Redesigning a nanobody against a helix-turn-helix transcriptional regulator from Betaproteobacteria

The target was a helix-turn-helix transcriptional regulator from Betaproteobacteria, with this sequence: MKIGNRIRESREQKTLSQSELARRLGVSQPTVSDWENGKTEPSVDNLRTLAVELDVWFEWIVTGRGPRDFRPEVQEAQREYRVERELPADERHLQAVYRRLPPARREALLEFLKHWS
The starting binder was a nanobody, numbered here sequentially along the chain shown: QVQLVESGGGLVQAGGSLRLSCAASGRTFRLKSMGWFRQAPGKEREFVAAINTRYGITYYADSVKGRFTISRDNAKNTVYLQMNSLKPEDTAVYYCAANEYATINFKDEDEIDYWGQGTQVTVSS

Predicted complex (target, then binder):
Amino acid sequence: MKIGNRIRESREQKTLSQSELARRLGVSQPTVSDWENGKTEPSVDNLRTLAVELDVWFEWIVTGRGPRDFRPEVQEAQREYRVERELPADERHLQAVYRRLPPARREALLEFLKHWS
Amino acid sequence: QVQLVESGGGLVQAGGSLRLSCAASGRTFRLKSMGWFRQAPGKEREFVAAINTRYGITYYADSVKGRFTISRDNAKNTVYLQMNSLKPEDTAVYYCAANEYATINFKDEDEIDYWGQGTQVTVSS
């Protein structure tokens, strides 16, 4: 009585009928009803699609553990932040070379770049 | 809210390959699925392929299984349709489609939230 209850809870929180959820998933309404009532279990792919549609984490819908709500706009912002901060490979190589330099050579390199650019 | 721009269409000989691209822009975090439909002259628009945006689960029309592959570049909000072993029957305008729900239901095109302008694919004998 665990996965079906989490499906129902999440669907109701989004104010979706069983018919509307079924339509969005490309399954029949009896299929959603059977999942929620524990008559059948969704496949793994159905559970992944449910997690996406209901804006919940996959681990939570499957196990009940961890956070429930997945916030697409927050996850998108966090992904953009990580991508923006990740340096290109040539810049990471430059950083690695710089860190290996003795302090005097670091200073000399910085002085050179200061006047070049 | 969301704009879809297709590219990559053109003329190709039977047995050849093409790769279509669809770039999404705007409030793309709302999209839960993206995919492709096509419309041949004198025919109804039909589903080709779809992919969900979080887990990459793919769906294909029977007529293209094994020949077409849909994929997605999460960093660029772009989906691709690799079309191999093309046949004259694949000649159509190909439309990018996107929804704010997890699957694209091919029987109910009125339920598609966003459409691209379409790109022509012509496969000659």
């Amino acid at each position: 009585m665990k996965i079906g209850n989490r499906i129902r809870e999440s669907r109701e929180q989004k104010t979706l009928s069983q018919s509307e959820l079924a339509r969005r998933l490309g399954v029949s309404q009896p299929t959603v009803s059977d999942w929620e009532n524990g008559k059948t279990e969704p496949s793994v792919d159905n559970l992944r699609t449910l997690a996406v549609e209901l804006d919940v984490w996959f681990e939570w819908i499957v196990t009940g553990r961890g956070p429930r709500d997945f916030r697409p706009e927050v996850q998108e912002a966090q992904r953009e932040y990580r991508v923006e901060r990740e340096l290109p490979a040539d810049e990471r190589h430059l950083q690695a070379v710089y860190r290996r330099l003795p302090p005097a050579r670091r200073e000399a390199l910085l002085e050179f770049l200061k006047h070049w650019s | 809210q969301v704009q879809l721009v297709e590219s990559g269409g053109g003329l190709v000989q039977a047995g050849g390959s093409l790769r279509l691209s669809c770039a999404a822009s705007g409030r793309t975090f709302r999209l839960k699925s993206m995919g492709w439909f096509r419309q041949a002259p004198g025919k109804e628009r039909e589903f080709v392929a779809a992919i969900n945006t979080r887990y990459g689960i793919t769906y294909y029309a029977d007529s293209v299984k094994g020949r077409f592959t849909i994929s997605r570049d999460n960093a660029k909000n772009t989906v691709y349709l690799q079309m191999n072993s093309l046949k004259p029957e694949d000649t159509a305008v190909y439309y990018c489609a996107a929804n704010e729900y997890a699957t694209i239901n091919f029987k109910d095109e009125d339920e598609i939230d966003y459409w691209g302008q379409g790109t022509q694919v012509t496969v000659s004998s």
Structures and outcomes alike were computed, not measured: the effect of each sequence change was inferred from how a structure prediction model rated the interface.

The first design carried F29H + K32M, both in CDR1 of the binder. Provided the pair was present, the binder's hold on the target was predicted to loosen, so the starting sequence stayed the current lead. F29H exchanged a greasy aromatic ring for a smaller, more polar one, and K32M exchanged a positively charged side chain for a neutral, oily one. Neither the old residues nor the new ones could be placed reliably against the target, so the contacts don't explain the drop. Because the two substitutions came together, the loss can't be assigned to either.

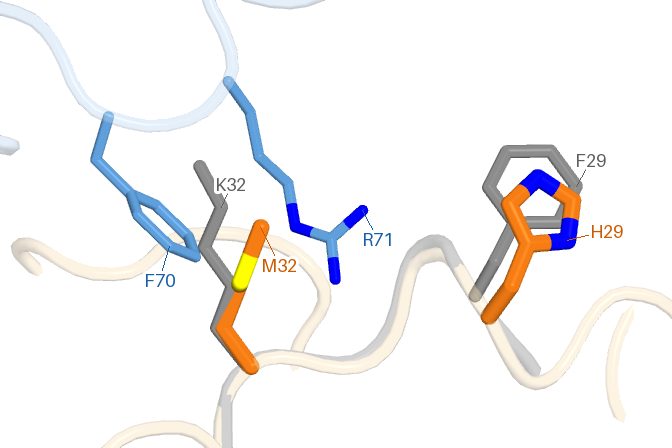
Close-up of F29H and K32M, with the old side chains in gray, the new ones in orange and target residues F70 and R71 in blue; the old binder is laid onto the new pose. Throughout, dashed lines are the polar contacts of just the one model drawn; only those that persist from model to model count as bonds in the text.

The second design carried Y55L alone, in CDR2. In summary, for Y55L and predicted binding to the target, the direction was downward, and the lead was unchanged. Leucine gave up tyrosine's aromatic ring and its hydroxyl but kept a compact hydrophobic side chain. Position 55 had no dependable contact with the target before the change or after it. The most that can be inferred is that leucine didn't make up for the lost tyrosine in this sequence.

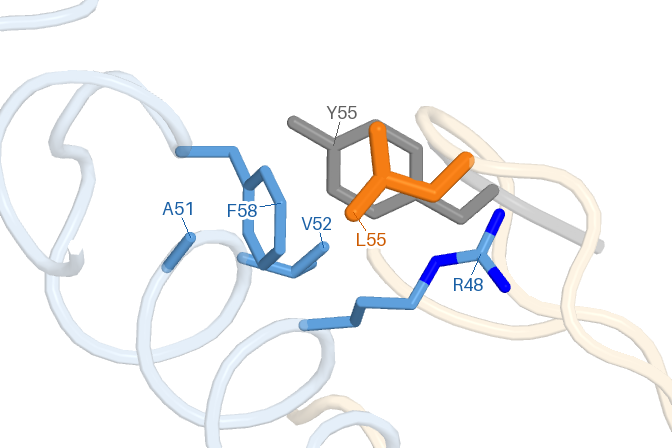
Close-up of Y55L, with target residues R48, A51, V52 and F58.

The third design moved to CDR3 with T103A. It was worth a look because, by prediction, it didn't move binding to the target: the result was about level with the lead, which was kept. Threonine at 103 had no reliably placed contact. Alanine was modelled in only marginal contact with the target's R24 and L25. Alanine is small and has no polar group on its side chain, so it probably had little to offer there, which would fit the flat outcome.

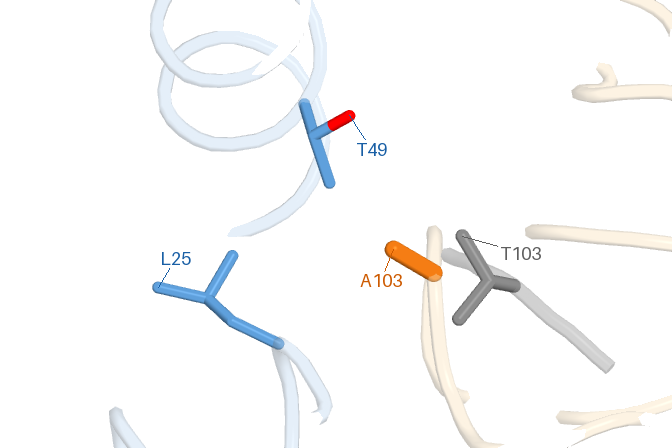
Close-up of T103A, with target residues L25 and T49; the old binder is laid onto the new pose.

The fourth design combined R54K in CDR2 with E111M in CDR3. Provided both were present, the binder was expected to hold the target less well, and the lead stayed as it was. R54K kept the positive charge but replaced arginine's broad, flat head group with lysine's single amine. E111M removed a negative charge altogether. No trustworthy contact was seen at either position in either version, so the structure doesn't say which substitution did the harm.

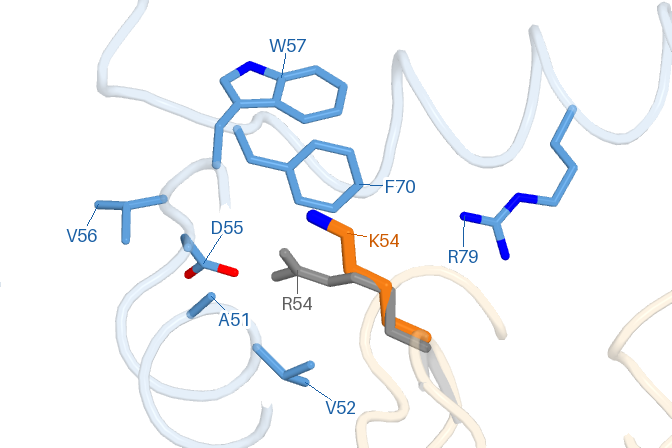
Close-up of R54K, with target residues A51, V52, D55, V56, W57, F70 and R79.

The fifth design tested R54L by itself. For R54L and predicted binding, the direction was again downward, and the lead was retained. Here the change was isolated: a long, charged side chain that can form several hydrogen bonds became a shorter, purely hydrophobic one. Neither residue had a settled position against the target. The result suggests that arginine's charge or hydrogen-bonding ability was worth keeping, though no contact could be pointed to as proof.

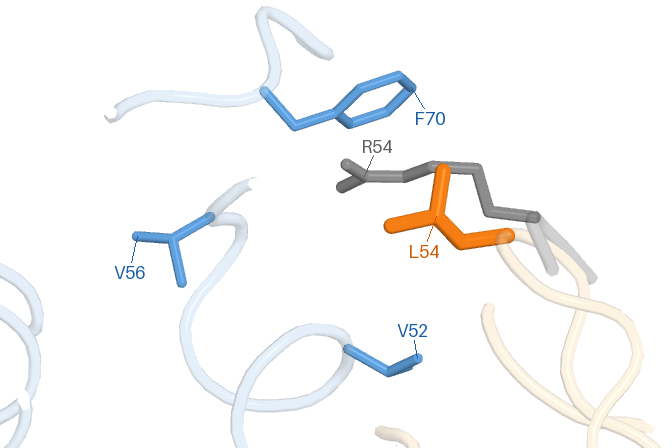
Close-up of R54L, with target residues V52, V56 and F70; the old binder is laid onto the new pose.

The sixth design paired R54Y in CDR2 with Y101D in CDR3. It was worth a look because it was predicted to impair binding to the target, and the lead carried on unchanged. R54Y swapped the charged arginine for an aromatic residue with a hydroxyl, while Y101D swapped an aromatic residue for a small, negatively charged one. The contacts at both positions were too uncertain to interpret. The pair lost one positive charge and gained one negative charge, but whether that shift caused the decline can't be told from this design.

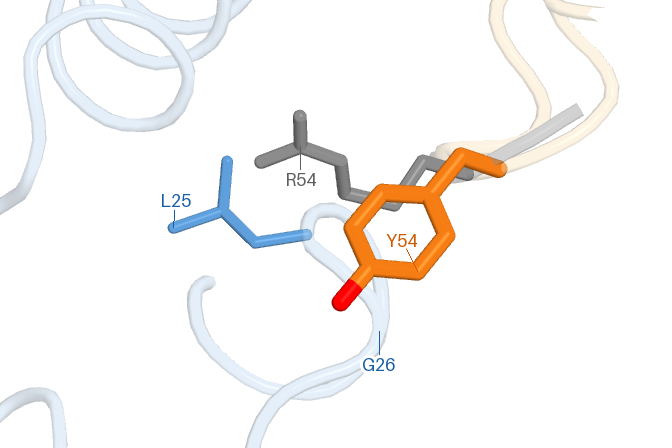
Close-up of R54Y, with target residues L25 and G26; the old binder is laid onto the new pose.

The seventh design put two substitutions into CDR2, R54H + I57E. With both in place, the binder's grip on the target was predicted to loosen, and the lead was not replaced. Histidine is smaller than arginine and carries much less positive charge at neutral pH. I57E turned an oily residue into an acidic one. Neither side chain, old or new, was positioned with any certainty, so the poorer result belongs to the pair and not to one member of it.

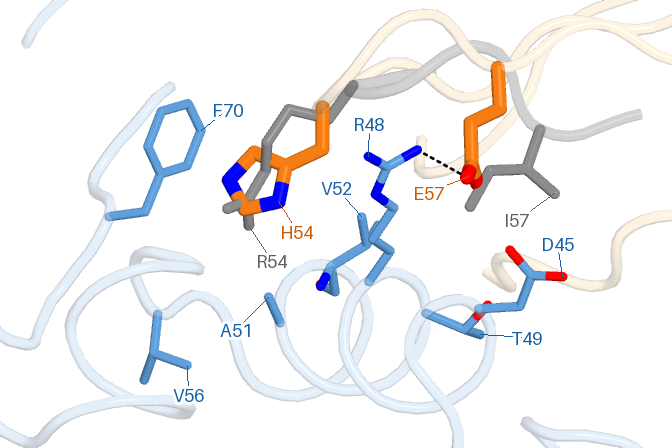
Close-up of R54H and I57E, with target residues D45, R48, T49, A51, V52, V56 and F70.

The eighth design carried R54F alone. For R54F and predicted binding to the target, the direction was downward, and the lead remained in place. Phenylalanine offers a large hydrophobic surface but no charge and no side-chain hydrogen bond. Its contacts were as poorly defined as arginine's had been. Taken with the leucine result, this suggests that greasy bulk alone was not a substitute for arginine at 54.

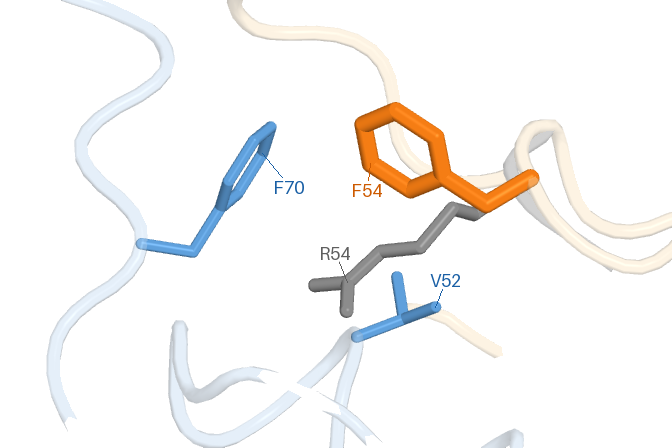
Close-up of R54F, with target residues V52 and F70; the old binder is laid onto the new pose.

The ninth design joined R54W in CDR2 to E111D in CDR3. It was worth a look because it was predicted to impair binding to the target, leaving the lead where it was. Tryptophan is the largest aromatic side chain and can make a hydrogen bond, but it lacks arginine's charge. E111D was a gentler change that kept the negative charge on a shorter side chain. With no dependable contact at either site, the contacts don't explain the result, and the two effects can't be separated.

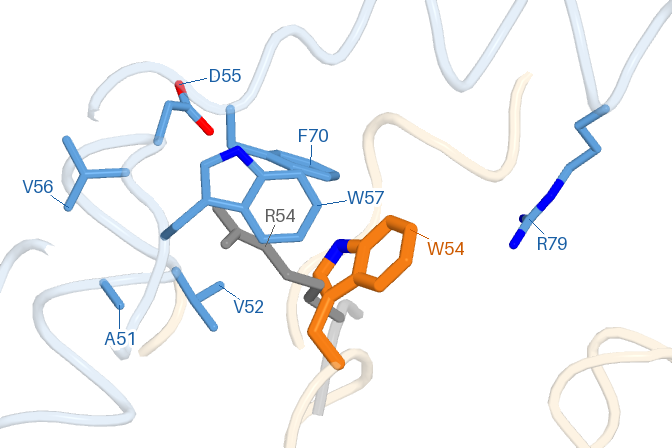
Close-up of R54W, with target residues A51, V52, D55, V56, W57, F70 and R79.

The tenth design returned to CDR1 with F29T alone. Provided F29T was present, the binder's hold on the target was predicted to stay about the same, and the lead was kept. This replaced a large aromatic side chain with a small polar one, a considerable change in size and character. Neither residue had a firmly modelled contact. One inference is that the lead was drawing little from the phenylalanine ring, as the lead was then modelled.

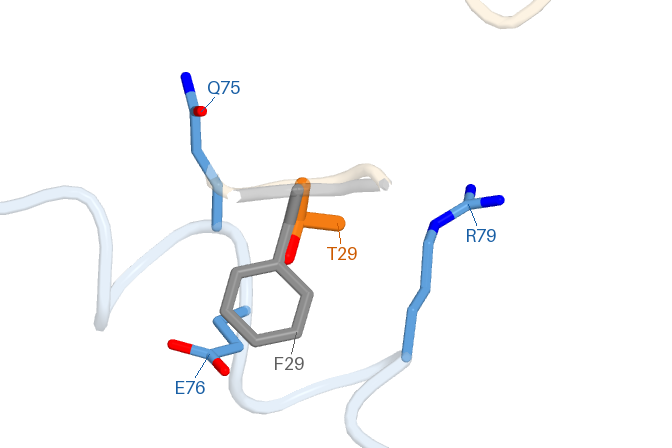
Close-up of F29T, with target residues Q75, E76 and R79; the old binder is laid onto the new pose.

The eleventh design carried F29L in CDR1 + Y55K in CDR2. For this pair and predicted binding to the target, the direction was downward, and the lead did not change. F29L kept the hydrophobic character but lost the ring. Y55K replaced an aromatic residue with a flexible, positively charged one. No contact at either position could be relied on, so the cause remains open, and the pairing leaves it unclear whether one substitution or both did the damage.

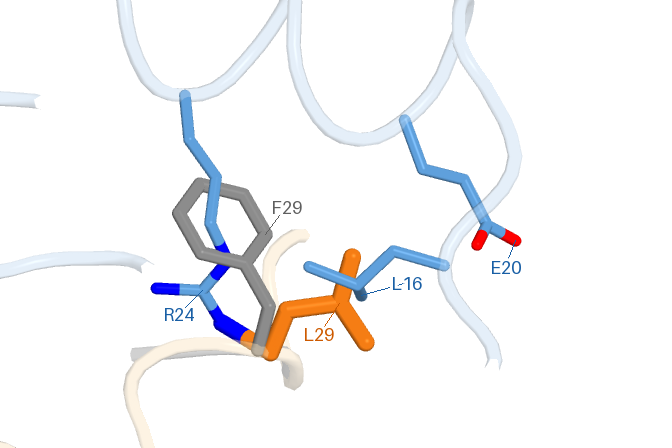
Close-up of F29L, with target residues L16, E20 and R24; the old binder is laid onto the new pose.

The twelfth design placed two leucines in CDR2, N52L + Y55L. It was worth a look because it was predicted to improve binding to the target, by a plain margin, and it became the current lead. The asparagine and tyrosine had shown no dependable contacts. In the new model, the binder's L52 lay against the target's T49 and V52, while the binder's L55 sat against the target's R48, V52 and F58. Two hydrophobic side chains sharing a partly hydrophobic patch is a likely reason for the gain. Y55L alone had been predicted to do worse, so its value here seems to depend on its neighbor; N52L was not tried alone.

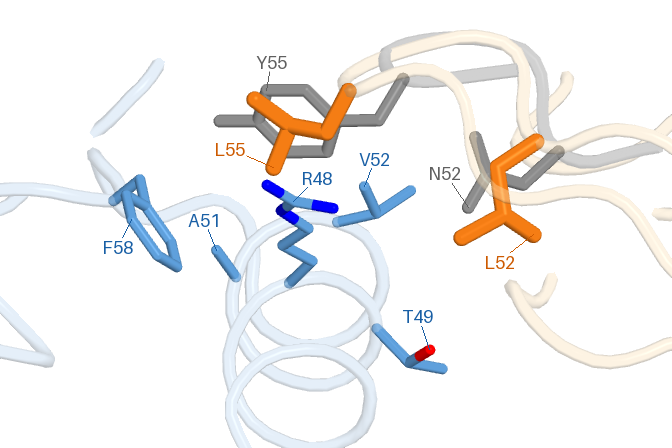
Close-up of N52L and Y55L, with target residues R48, T49, A51, V52 and F58.

The thirteenth design, built on that new lead, carried R54K + I57V in CDR2. Provided the two were present, the binder's hold was predicted to loosen, and by a large amount, so the lead stood. In the lead, the side chain of R54 hydrogen-bonded to the backbone of the target's A51 and V56 and lay against V52 and F70, while I57 touched the target's D45 and R48. With K54 and V57, neither set of contacts could be modelled reliably. Lysine keeps the charge but has fewer hydrogen-bonding groups, and valine is smaller than isoleucine; either could have contributed.

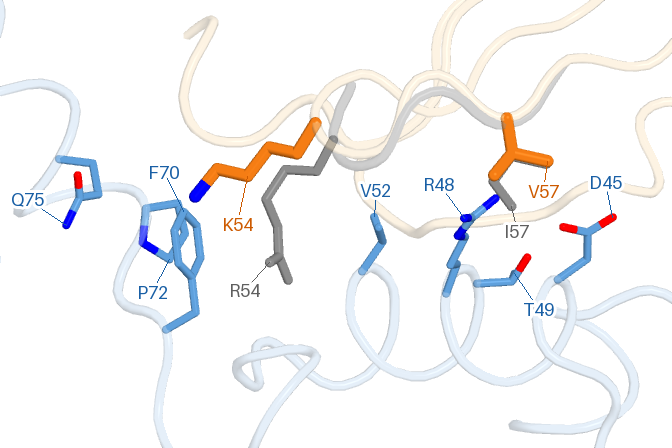
Close-up of R54K and I57V, with target residues D45, R48, T49, V52, F70, P72 and Q75; the variant is laid onto the earlier design's pose.

The fourteenth design carried L55I + I57E, also in CDR2. For the pair and predicted binding to the target, the direction was steeply downward, and the lead was kept. L55 had been resting against the target's R48, V52 and F58, and I57 against D45 and R48; neither replacement had a dependable contact. L55I is a subtle change, since the two residues have the same size and differ only in branching. I57E brought a negative charge to a site beside the target's acidic D45, where repulsion is a reasonable suspicion, but the design doesn't isolate it.

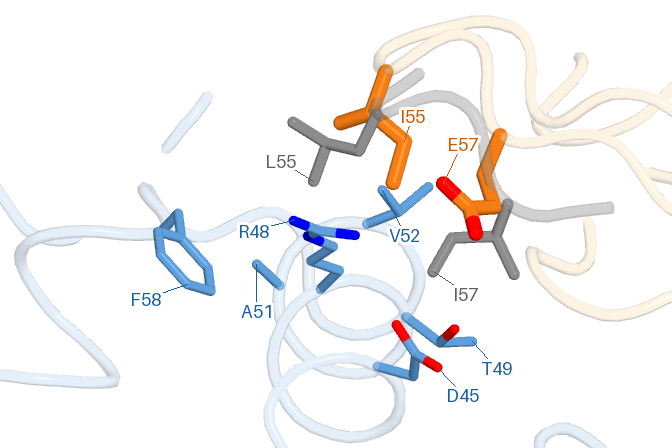
Close-up of L55I and I57E, with target residues D45, R48, T49, A51, V52 and F58.

The fifteenth design tested I57Y alone. It was worth a look because it was predicted to impair binding to the target, and severely, so the lead held its place. Isoleucine's contacts with the target's D45 and R48 were no longer reliably modelled once tyrosine took over. Tyrosine is bulkier, flat and more polar. Since this was a single substitution, the loss can be put down to it, and the likeliest inference is that the larger ring did not fit where the aliphatic side chain had.

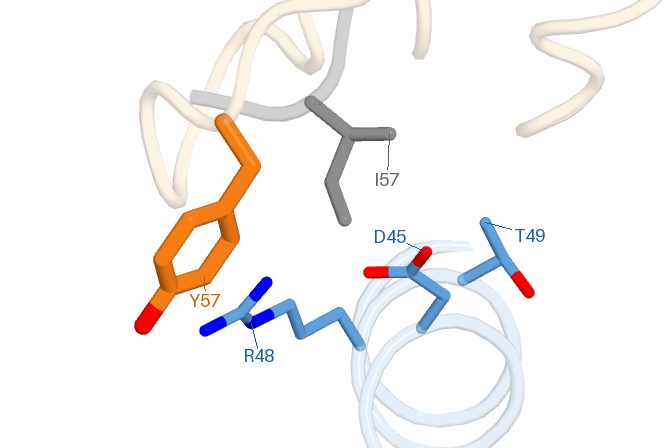
Close-up of I57Y, with target residues D45, R48 and T49.

The sixteenth design combined F29L in CDR1 with R54I in CDR2. With both present, the binder was predicted to hold the target far less well, and the lead was unchanged. In the lead, F29 rested against the target's P72, E73 and E76, and R54 made its hydrogen bonds to the backbone of A51 and V56 alongside its contacts with V52 and F70. None of this could be placed with confidence in the variant. Isoleucine cannot make arginine's side-chain hydrogen bonds, which probably mattered, but the lost aromatic ring at 29 may have counted too.

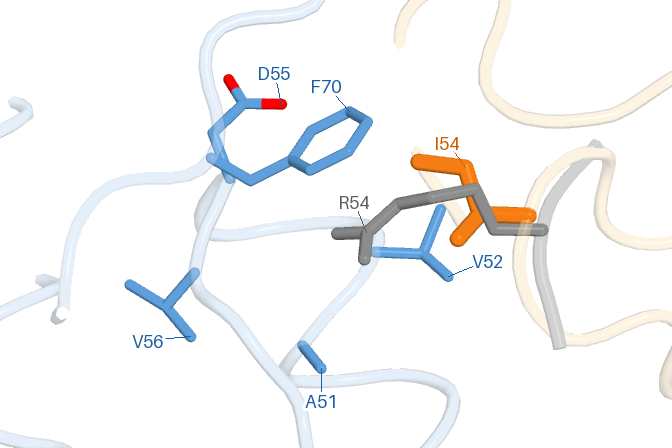
Close-up of R54I, with target residues A51, V52, D55, V56 and F70; the variant is laid onto the earlier design's pose.

The seventeenth design carried I57L alone. For I57L and predicted binding to the target, the direction was upward, by a plain margin, and the design became the current lead. L57 kept its contact with the target's D45 but no longer touched R48. Nearby, the binder's L52 gained a contact with that same R48, while the binder's Y59 lost a hydrogen bond to the target's T49. Leucine matches isoleucine in size and oiliness but is branched differently, so a small rearrangement within CDR2 is plausible. The contact changes ran both ways and don't fully account for the gain.

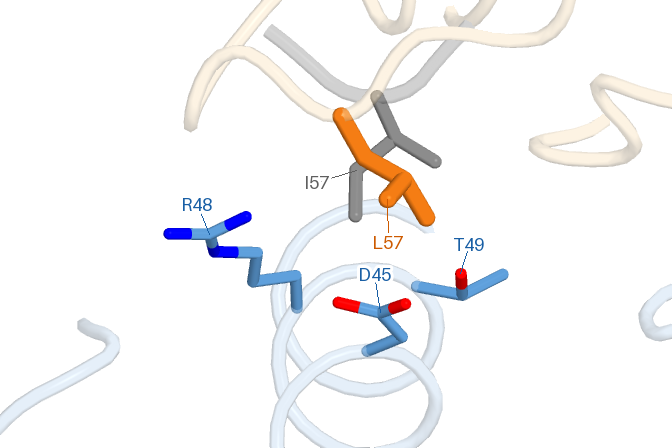
Close-up of I57L, with target residues D45, R48 and T49.

The eighteenth design brought together T103K + D108N, both in CDR3. It was worth a look because it was predicted to improve binding to the target by a large margin, and it became the current lead. T103 had only grazed the target's R24 and L25. K103 was modelled with a hydrogen bond between its own backbone and that of R24, and it lay against L25 and G26. Position 108 had no lasting contact with the target as aspartate or as asparagine. Lysine's longer side chain could account for the broader contact at 103, but D108N also removed a negative charge, and its share of the gain is unknown.

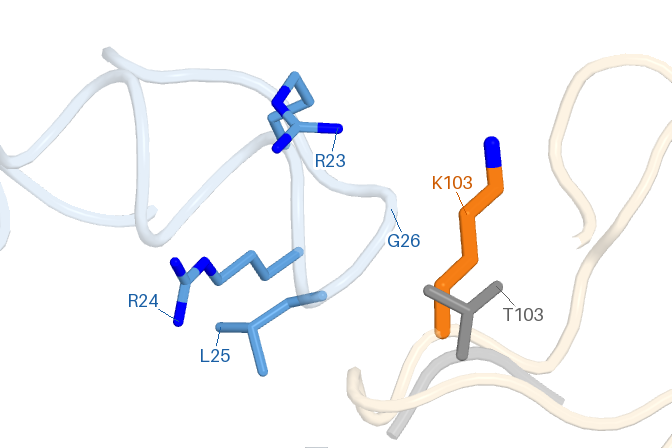
Close-up of T103K, with target residues R23, R24, L25 and G26.

That last design was the overall best, predicted to bind far better than the starting nanobody, with a confidently modelled interface. It carried N52L, Y55L, I57L, T103K and D108N: QVQLVESGGGLVQAGGSLRLSCAASGRTFRLKSMGWFRQAPGKEREFVAAILTRLGLTYYADSVKGRFTISRDNAKNTVYLQMNSLKPEDTAVYYCAANEYAKINFKNEDEIDYWGQGTQVTVSS

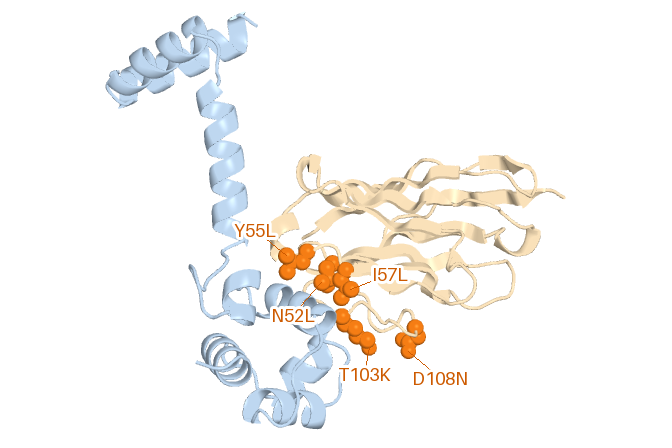
The whole final complex, with the target in pale blue, the binder in pale orange and the side chains that differ from the start shown as orange spheres.

What the predictions favor against this target is a CDR2 built around one arginine and three leucines. Arginine at 54 is the clearest case. In the final model its side chain hydrogen-bonds to the backbone of the target's A51 and V56 and lies against V52 and F70. Lysine, leucine, isoleucine, histidine, phenylalanine, tyrosine and tryptophan all appeared in designs predicted to be worse. Only leucine and phenylalanine were tested there alone, so the case against the others is weaker, but nothing tried gave a reason to replace the arginine.

Around it, the predictions favor medium-sized, unbranched-at-the-base hydrophobic side chains. Leucines at 52 and 55 meet the target's R48 and V52, with 55 also reaching F58. They are best treated as a pair, because leucine at 55 without its partner was predicted to hurt. At 57, leucine beside the target's D45 was favored over isoleucine, and tyrosine was strongly disfavored. Valine and glutamate also appeared there only in poorer designs, always with another substitution, so avoiding an acid near D45 is sensible but not proven.

In CDR3, position 103 appears to suit a longer side chain, and lysine there came with the largest predicted gain over a running lead, though D108N arrived with it. Alanine at 103 made no real difference. Around it, Y101 rests against the target's R24, A102 makes a backbone hydrogen bond to E53, and the side chain of N105 hydrogen-bonds to the backbone of G26. Aspartate at 101 was tried only alongside a change at 54, so its own effect is unknown.

In CDR1, K32 is worth keeping on present evidence: it is modelled in a salt bridge with the target's D55, despite sitting near the like-charged K14, and its one replacement came in a poorer design. F29 touches the target's P72 and E73, but the evidence for it is mixed. Threonine was neutral in the starting sequence, and the losses seen with histidine and leucine all came with a second substitution.